Side-chain changes in a minibinder against a bacterial DUF5666 protein

The target was a bacterial DUF5666 domain-containing protein, and the sequence used may be just one domain of it. The site lay mostly on beta strands, where aromatic and aliphatic side chains sat among many arginines and lysines.

Target sequence: MAYRIFDVKVAKVEASRLVIKRKRVKENKVKYLKTAFVVNNQTLITDKDNHTVTLLDIKVGSRVTIDFIKTQDRKLLAKGINALRSVYK

Starting binder, a helical design of 90 residues: DDEEIEEIANIIKMLEEEPRIAREANRLARLAIRFAREGGSERERRRLLRDLDRLERETKRDLRRQGYSDDVINLAESLVVQLEDIVNRN

Computed backbone of the complex, before any changes:
Amino acid sequence: MAYRIFDVKVAKVEASRLVIKRKRVKENKVKYLKTAFVVNNQTLITDKDNHTVTLLDIKVGSRVTIDFIKTQDRKLLAKGINALRSVYK
Amino acid sequence: DDEEIEEIANIIKMLEEEPRIAREANRLARLAIRFAREGGSERERRRLLRDLDRLERETKRDLRRQGYSDDVINLAESLVVQLEDIVNRN
Repeated sequence: MAYRIFDVKVAKVEASRLVIKRKRVKENKVKYLKTAFVVNNQTLITDKDNHTVTLLDIKVGSRVTIDFIKTQDRKLLAKGINALRSVYK
Repeated sequence: DDEEIEEIANIIKMLEEEPRIAREANRLARLAIRFAREGGSERERRRLLRDLDRLERETKRDLRRQGYSDDVINLAESLVVQLEDIVNRN
């Protein structure tokens, strides 16, 4: 039911959404694949030291691991977001 | 590498409600991982890349038809990106 993606780069932080991006290079063209996760008051957000933080504490360009589910309306809901080191893994 | 393989498995598991997509994704994932570990010919590499291109197109078409958002579709496409990277890793 729950799924996890690892060490993904944060593209945008919104009031109730976190957008990640993944770079794709094909035929010498660069494309960014963006995926938004819904964040609500049940989402557990932690820093690298496992302290609870808020969504606004997550920096664009940083790396996170996300636990998520698919909702019945076919969106992605974050159950957990763990902020990693922004410099390297 | 272990996180990469686990993420691939997680995305395929997310797609299990679409069994035709999940079966093909799993087949190509196994072949891509074996190709990276054991090597193979350039003809085999090109075949894998063609099959991955087809998987991408069919996945996008099928998920759109079923009403999935671009966020889900892009996550599914990232699976193909990961497998392409594995196949091209020598």

All structures and binding outcomes here were computed predictions, and none came from an assay.

At the start, the binder's helix 1 lay along target residues Tyr3 to Phe6 and reached target Phe68 and Lys70. Helix 4 ran past target Arg22, Arg24 and the stretch from Lys31 to Ala36, while helix 3 offered acidic side chains to target Arg24 and Lys26. Each trial altered the best binder so far, called the parent sequence, and was compared with it.

Trial 1 changed asparagine 10 to tryptophan and glutamate 77 to tryptophan. Asn10, in helix 1, had hydrogen bonded to the backbone of target Arg4. Glu77, in helix 4, had formed salt bridges with target Arg24 and Lys31 and rested against Leu33. The variant ranked far lower and could not be placed reliably on the target. Bulky rings may have crowded out these polar contacts, though either change could have been responsible.

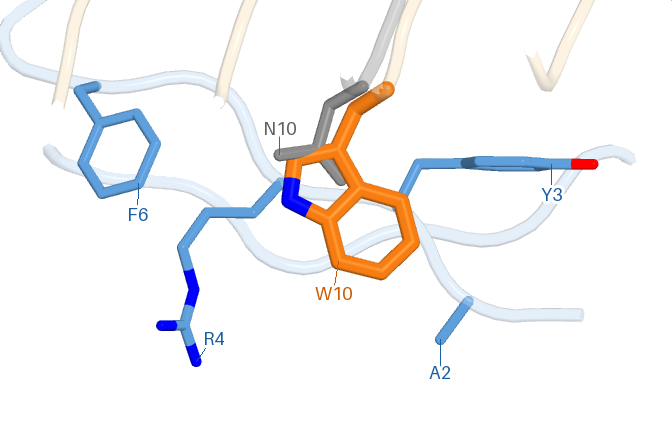
Asparagine 10 to tryptophan near target Tyr3, Arg4 and Phe6, with the old side chain gray, the new one orange and target residues blue. In every panel, a dashed line is a polar contact in that particular model; only those that persist from model to model count as bonds in the text.

Trial 2 changed glutamate 6 to glutamine and arginine 20 to glycine. Glu6, in helix 1, had leaned on target Phe6, while Arg20, in helix 2, had no lasting target contact. The ranking was essentially unchanged, and the parent sequence stayed. Gln6 still met Phe6 and Gly20 picked up no contact, suggesting that position 6 did not need a charge to cover the ring.

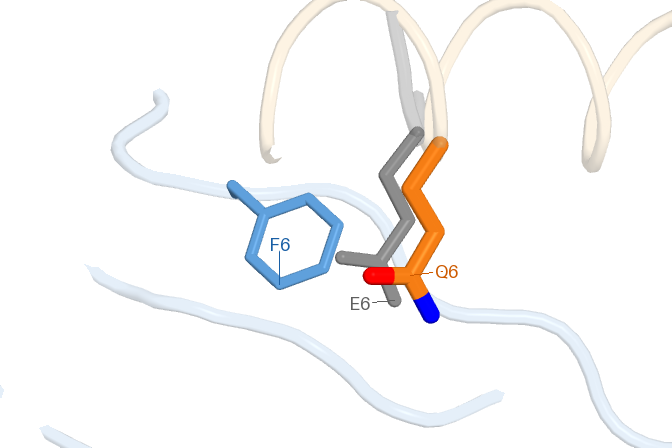
Glutamate 6 to glutamine beside target Phe6.

In trial 3 the change was serine 78 to glutamate. This helix 4 serine had sat against target Arg22 and hydrogen bonded to it. Predicted binding was much weaker, and no dependable bound arrangement emerged. An acid near arginine can form a salt bridge, but this spot probably lacked room for the longer side chain.

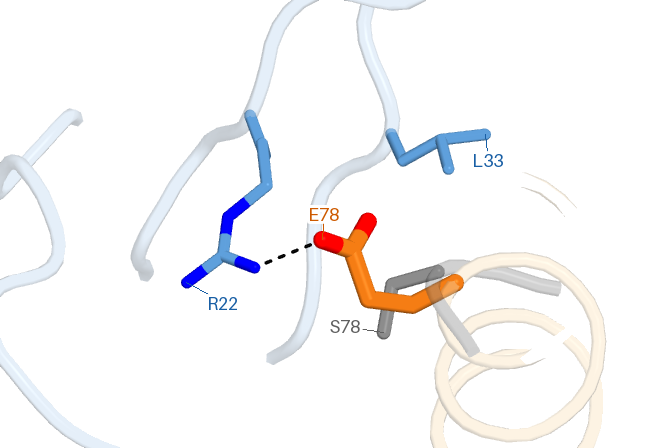
Serine 78 to glutamate near target Arg22 and Leu33.

Trial 4 changed glutamate 7 to methionine in helix 1. Glu7 had touched target Ile5 and Phe6, hydrogen bonded to the Phe6 backbone and paired with target Arg22. The variant was predicted to bind more tightly and became the parent sequence. Met7 lay against Ile5, while Arg22 traded its hydrogen bond with binder Ser78 for one with binder Gln82 and a salt bridge with binder Asp85. A flexible nonpolar chain plausibly suited Ile5 and freed Arg22 to engage the end of helix 4.

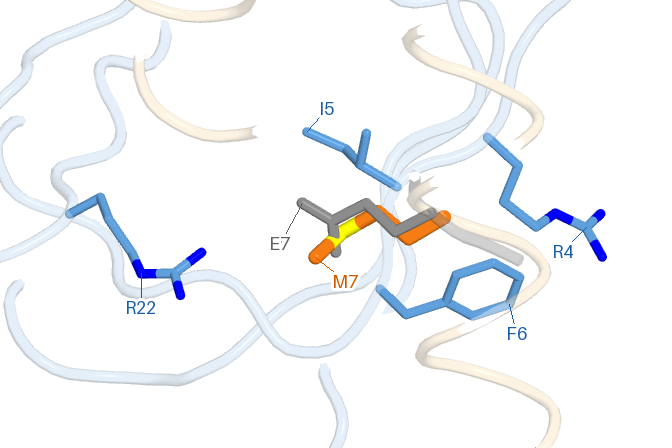
Glutamate 7 to methionine among target Ile5, Phe6 and Arg22.

Trial 5 combined methionine 7 to arginine with leucine 75 to phenylalanine. Met7 had contacted target Ile5, and Leu75, in helix 4, target Phe68. This pair ranked far lower, with no trustworthy model of the complex. The basic target may have repelled the arginine, or the phenylalanine may have been too large.

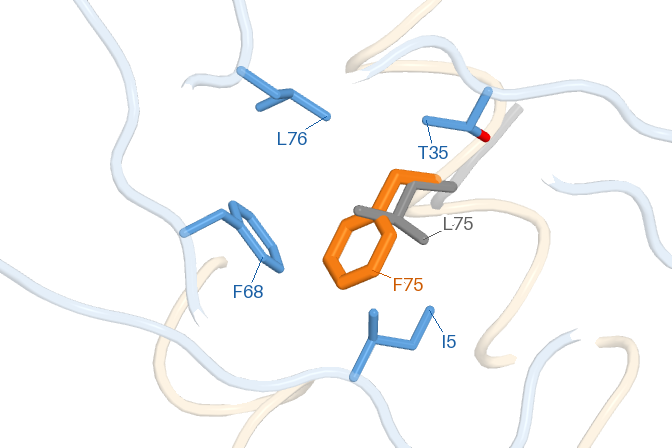
Leucine 75 to phenylalanine among target Ile5, Thr35, Phe68 and Leu76.

Trial 6 changed aspartate 85 to glycine, at the helix 4 position that now paired with target Arg22. The design was predicted to bind more weakly. Gly85 made no consistent contact, so the lost salt bridge was a likely cause, although glycine could also have loosened the helix.

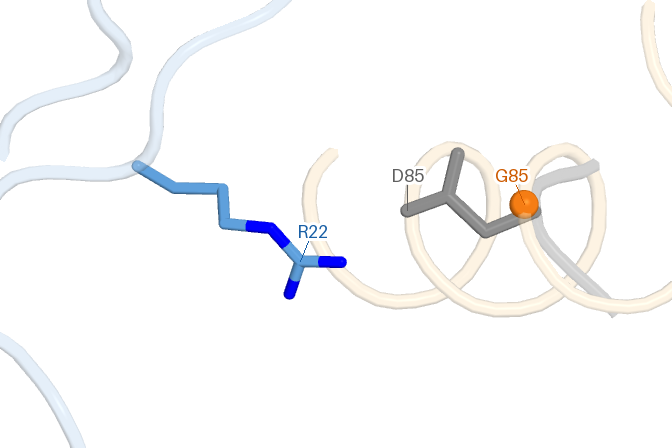
Aspartate 85 to glycine beside target Arg22.

Trial 7 changed valine 72 to phenylalanine and asparagine 74 to leucine, both in helix 4. Val72 had rested on target Leu76, and Asn74 had hydrogen bonded to the backbone of target Lys34. The ranking fell sharply, and the binder's placement became uncertain. A leucine side chain cannot make that hydrogen bond, and phenylalanine may have overfilled the valine's space, but the effects were not separated.

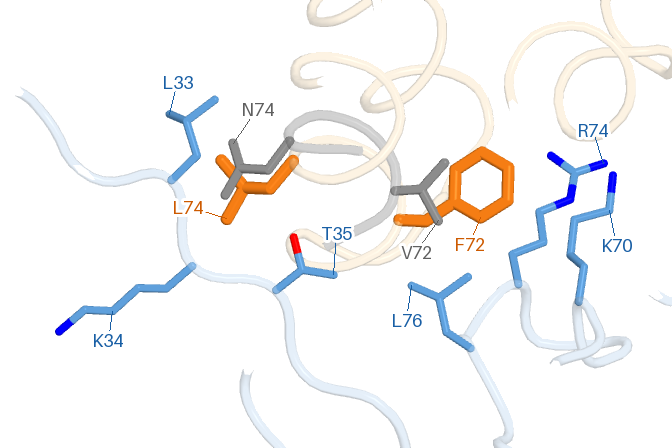
Valine 72 to phenylalanine and asparagine 74 to leucine near target Lys34, Thr35 and Leu76.

In trial 8 the change was methionine 7 to leucine, where the methionine had lain against target Ile5. Much weaker binding was predicted. Leu7 still touched Ile5, the backbone of binder Leu75 gained a hydrogen bond to target Thr35, and binder Lys60 no longer sat near the like charge of target Arg24. These contacts did not explain the drop. Perhaps branched leucine fitted less well than the slender methionine.

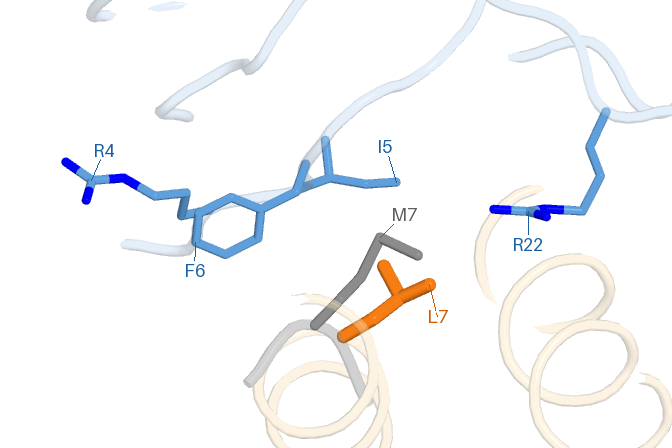
Methionine 7 to leucine among target Ile5, Phe6 and Arg22.

Trial 9 paired lysine 13 to leucine with asparagine 74 to glutamate. Lys13, in helix 1, had lain against target Met1 and Tyr3, and Asn74 had bonded to the backbone of target Lys34. The result ranked far lower and gave no convincing complex. Losing the asparagine's amide was one possible cause, but this trial could not distinguish it from losing the lysine.

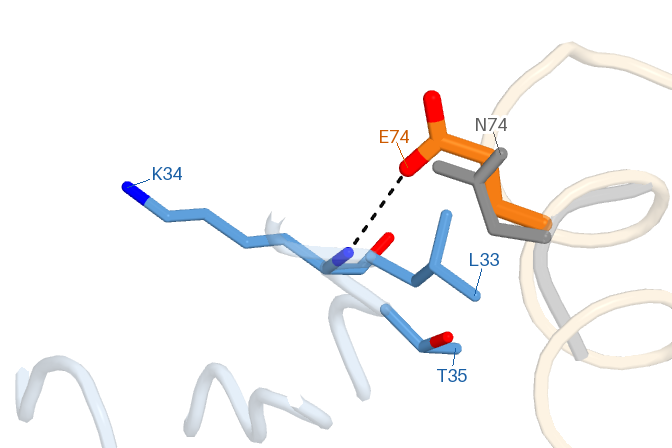
Asparagine 74 to glutamate near target Leu33, Lys34 and Thr35.

Trial 10 changed glutamate 3 to glutamine in helix 1 and glutamate 56 to aspartate in helix 3. Glu3 had touched target Phe6, and Glu56 had formed a salt bridge with target Arg24. The variant ranked higher, and both changes joined Met7 in the parent sequence. Gln3 and Asp56 kept the same partners. A neutral amide may have suited the ring, or the shorter acid may have held Arg24 with less flexing, but neither could be credited alone.

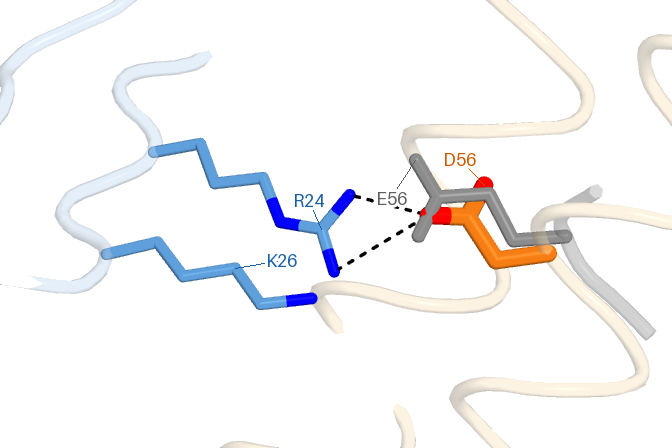
Glutamate 56 to aspartate near target Arg24 and Lys26.

Trial 11 changed asparagine 10 to histidine and aspartate 71 to alanine. Asn10 had touched target Tyr3 and Arg4 and bonded to the Arg4 backbone. Asp71, in helix 4, had contacted and hydrogen bonded to target Thr35 and Ala36. Predicted binding was about the same, so neither change was kept. His10 reproduced the asparagine's contacts, Ala71 met target Leu76 instead, and binder Asn74 settled against target Lys34. The new packing may have offset the lost hydrogen bonds.

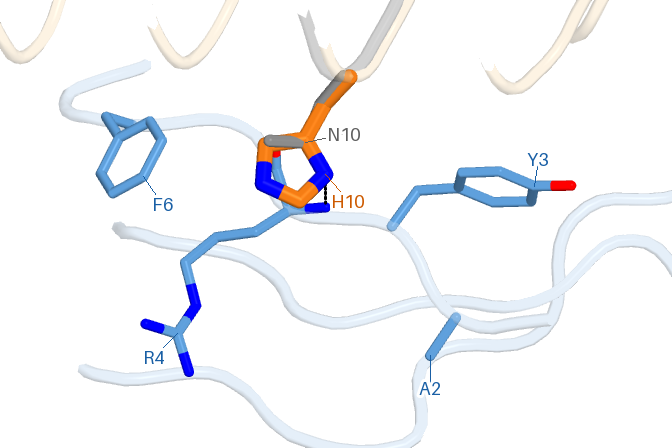
Asparagine 10 to histidine near target Tyr3, Arg4 and Phe6.

Trial 12 made the change of asparagine 74 to glutamate alone, at the position bonded to the backbone of target Lys34. It ranked far below the parent sequence. Glu74 only grazed target Lys31 and Leu33 to Thr35. Binder Asp71 also lost its backbone hydrogen bond to Thr35, and binder Ser78 came off target Arg22. Asparagine can donate a hydrogen bond where charged glutamate cannot, and that bond probably helped seat helix 4.

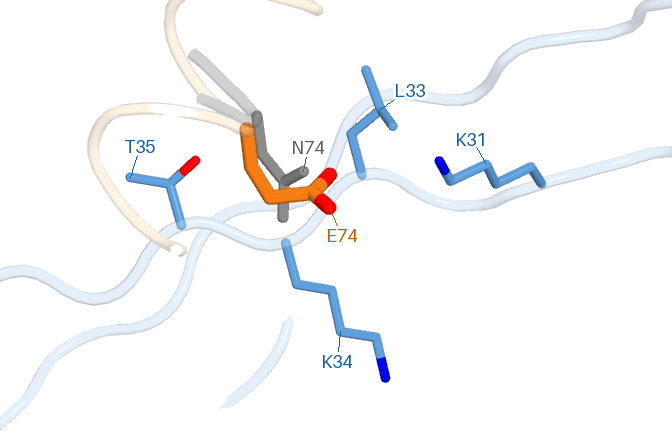
Asparagine 74 to glutamate with target Lys31, Leu33, Lys34 and Thr35.

Trial 13 changed glutamate 77 to aspartate. Glu77 had bridged target Arg24 and Lys31 while lying on Leu33. The variant was predicted to bind much more weakly. Asp77 kept Arg24 and Leu33 but lost Lys31. Binder Asn74 gained contact with Leu33, but binder Met7, Asn10 and Ser69 lost contacts with target Ile5, Tyr3 and Arg74, respectively. Glutamate's extra length seemed necessary to reach both basic residues without shifting the binder.

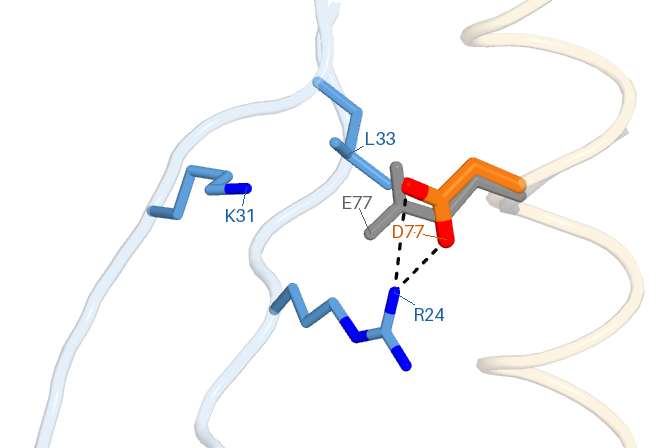
Glutamate 77 to aspartate among target Arg24, Lys31 and Leu33.

Trial 14 combined glutamine 3 to tryptophan with aspartate 56 to tyrosine. Gln3 had touched target Phe6, and Asp56 had paired with target Arg24. The ranking dropped steeply. Trp3 still met Phe6, while Tyr56 lay against Arg24 without a salt bridge. Arg24 paired with binder Asp53 and let go of binder Glu77, and binder Asn10 lost target Tyr3. The disturbed charge network was a plausible cause, though the tryptophan may have contributed.

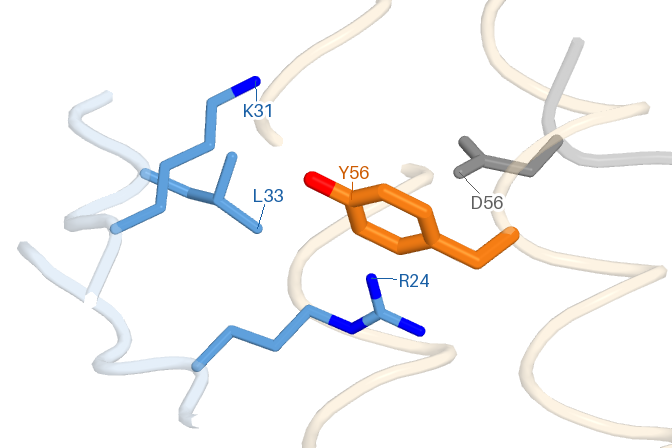
Aspartate 56 to tyrosine near target Arg24, Lys31 and Leu33.

Trial 15 changed methionine 7 to asparagine and asparagine 74 to glutamate. Met7 had covered target Ile5 and Phe6, and Asn74 had bonded to the backbone of target Lys34. Weaker binding was predicted. Asn7 kept both neighbors and added a hydrogen bond to the Phe6 backbone, while Glu74 again merely brushed its strand. The loss was smaller than with Glu74 alone, hinting that Asn7 partly compensated, although it was never tried by itself.

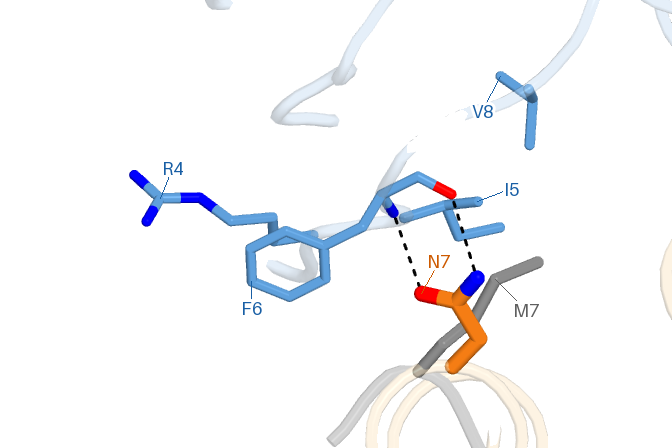
Methionine 7 to asparagine near target Arg4, Ile5, Phe6 and Val8.

Trial 16 changed methionine 14 to valine and glutamate 77 to tyrosine. Met14, in helix 1, had nestled among target Tyr3, Phe68 and Lys70, its backbone hydrogen bonding to Lys70. Glu77 had paired with target Arg24 and Lys31. The design ranked far lower, and its position on the target was unresolved. Valine has less reach and tyrosine lacks the negative charge, and either could have mattered.

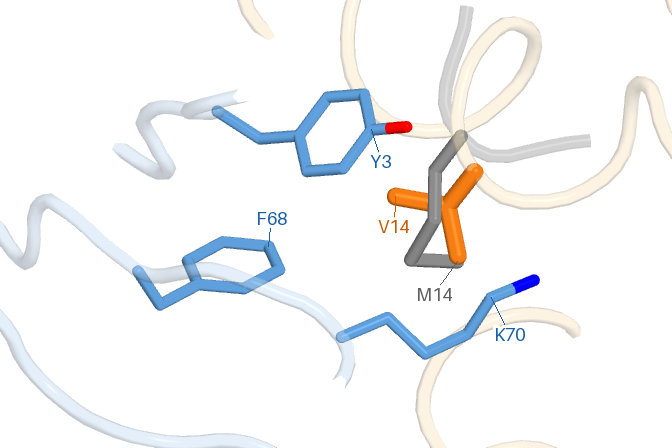
Methionine 14 to valine among target Tyr3, Phe68 and Lys70.

In trial 17 the change was methionine 14 to histidine, in that same cluster of target Tyr3, Phe68 and Lys70. The variant ranked lower. His14 hydrogen bonded to Tyr3 and still touched Lys70, but lost Phe68 and the backbone bond. Contacts shifted along helix 1, with binder Met7 leaving target Ile5 and binder Asn10 losing its bond to target Arg4. Methionine's nonpolar reach probably helped keep the helix aligned.

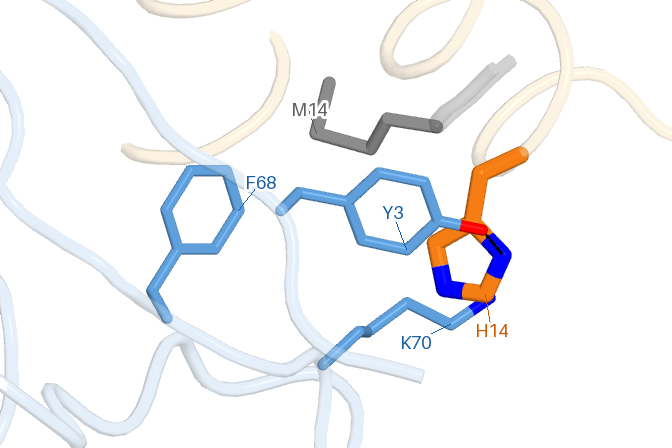
Methionine 14 to histidine among target Tyr3, Phe68 and Lys70.

Trial 18 paired glutamate 6 to lysine with leucine 75 to phenylalanine. Glu6 had contacted target Phe6, and Leu75 target Phe68. The design was predicted to bind far more weakly, with no reliable bound structure. Both variants carrying Phe75 fared this way, which suggested crowding, but each also added a positive charge facing a basic target.

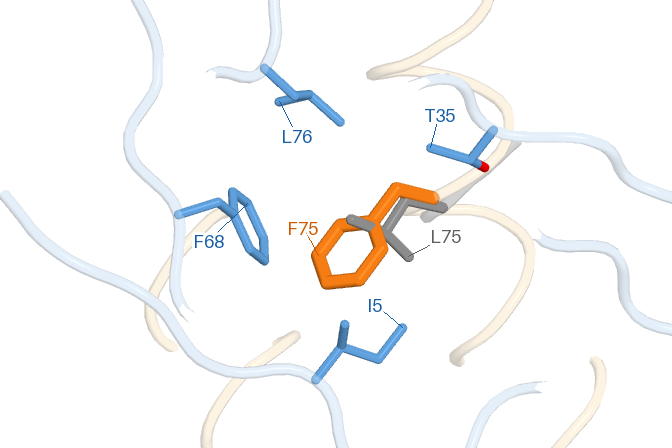
Leucine 75 to phenylalanine near target Ile5, Thr35, Phe68 and Leu76.

The best design overall carried glutamate 3 to glutamine, glutamate 7 to methionine and glutamate 56 to aspartate. It ranked far higher than the starting binder, and its interface was predicted with confidence.

Final sequence: DDQEIEMIANIIKMLEEEPRIAREANRLARLAIRFAREGGSERERRRLLRDLDRLDRETKRDLRRQGYSDDVINLAESLVVQLEDIVNRN

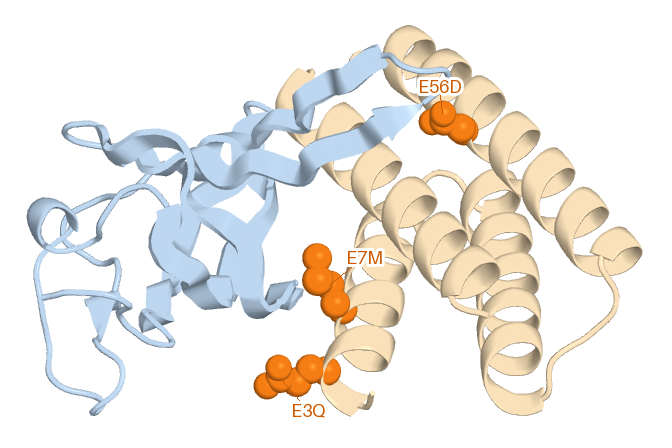
The whole final complex, with the target pale blue, the binder pale orange and side chains that differ from the start as orange spheres.

Taken together, the predictions favored flexible nonpolar side chains on helix 1, with Met7 against target Ile5 and Phe6, and Met14 among target Tyr3, Phe68 and Lys70. They also favored side chains that hydrogen bonded to the target's backbone, especially Asn74 at target Lys34, with asparagine or apparently histidine at position 10 for target Arg4. Binder Val72 and Leu75 covered target Leu76 and Phe68, though neither was changed alone. For the basic patch, the best design supplied well-placed acids: Glu77 spanning target Arg24 and Lys31, Asp85 at target Arg22, and Asp56 at target Arg24. Binder positions 6, 20 and 71 looked more tolerant.

Among single changes to the binder, the predictions disfavored leucine at 7, histidine at 14, glutamate at 74 or in place of the small Ser78, a shorter acid at 77 and glycine at 85. Every variant that added tryptophan, tyrosine, phenylalanine, arginine or lysine at the interface also ranked far lower, although all were paired changes. Matching charge or hydrophobicity was not enough in these models, where side-chain length and shape appeared to matter as well.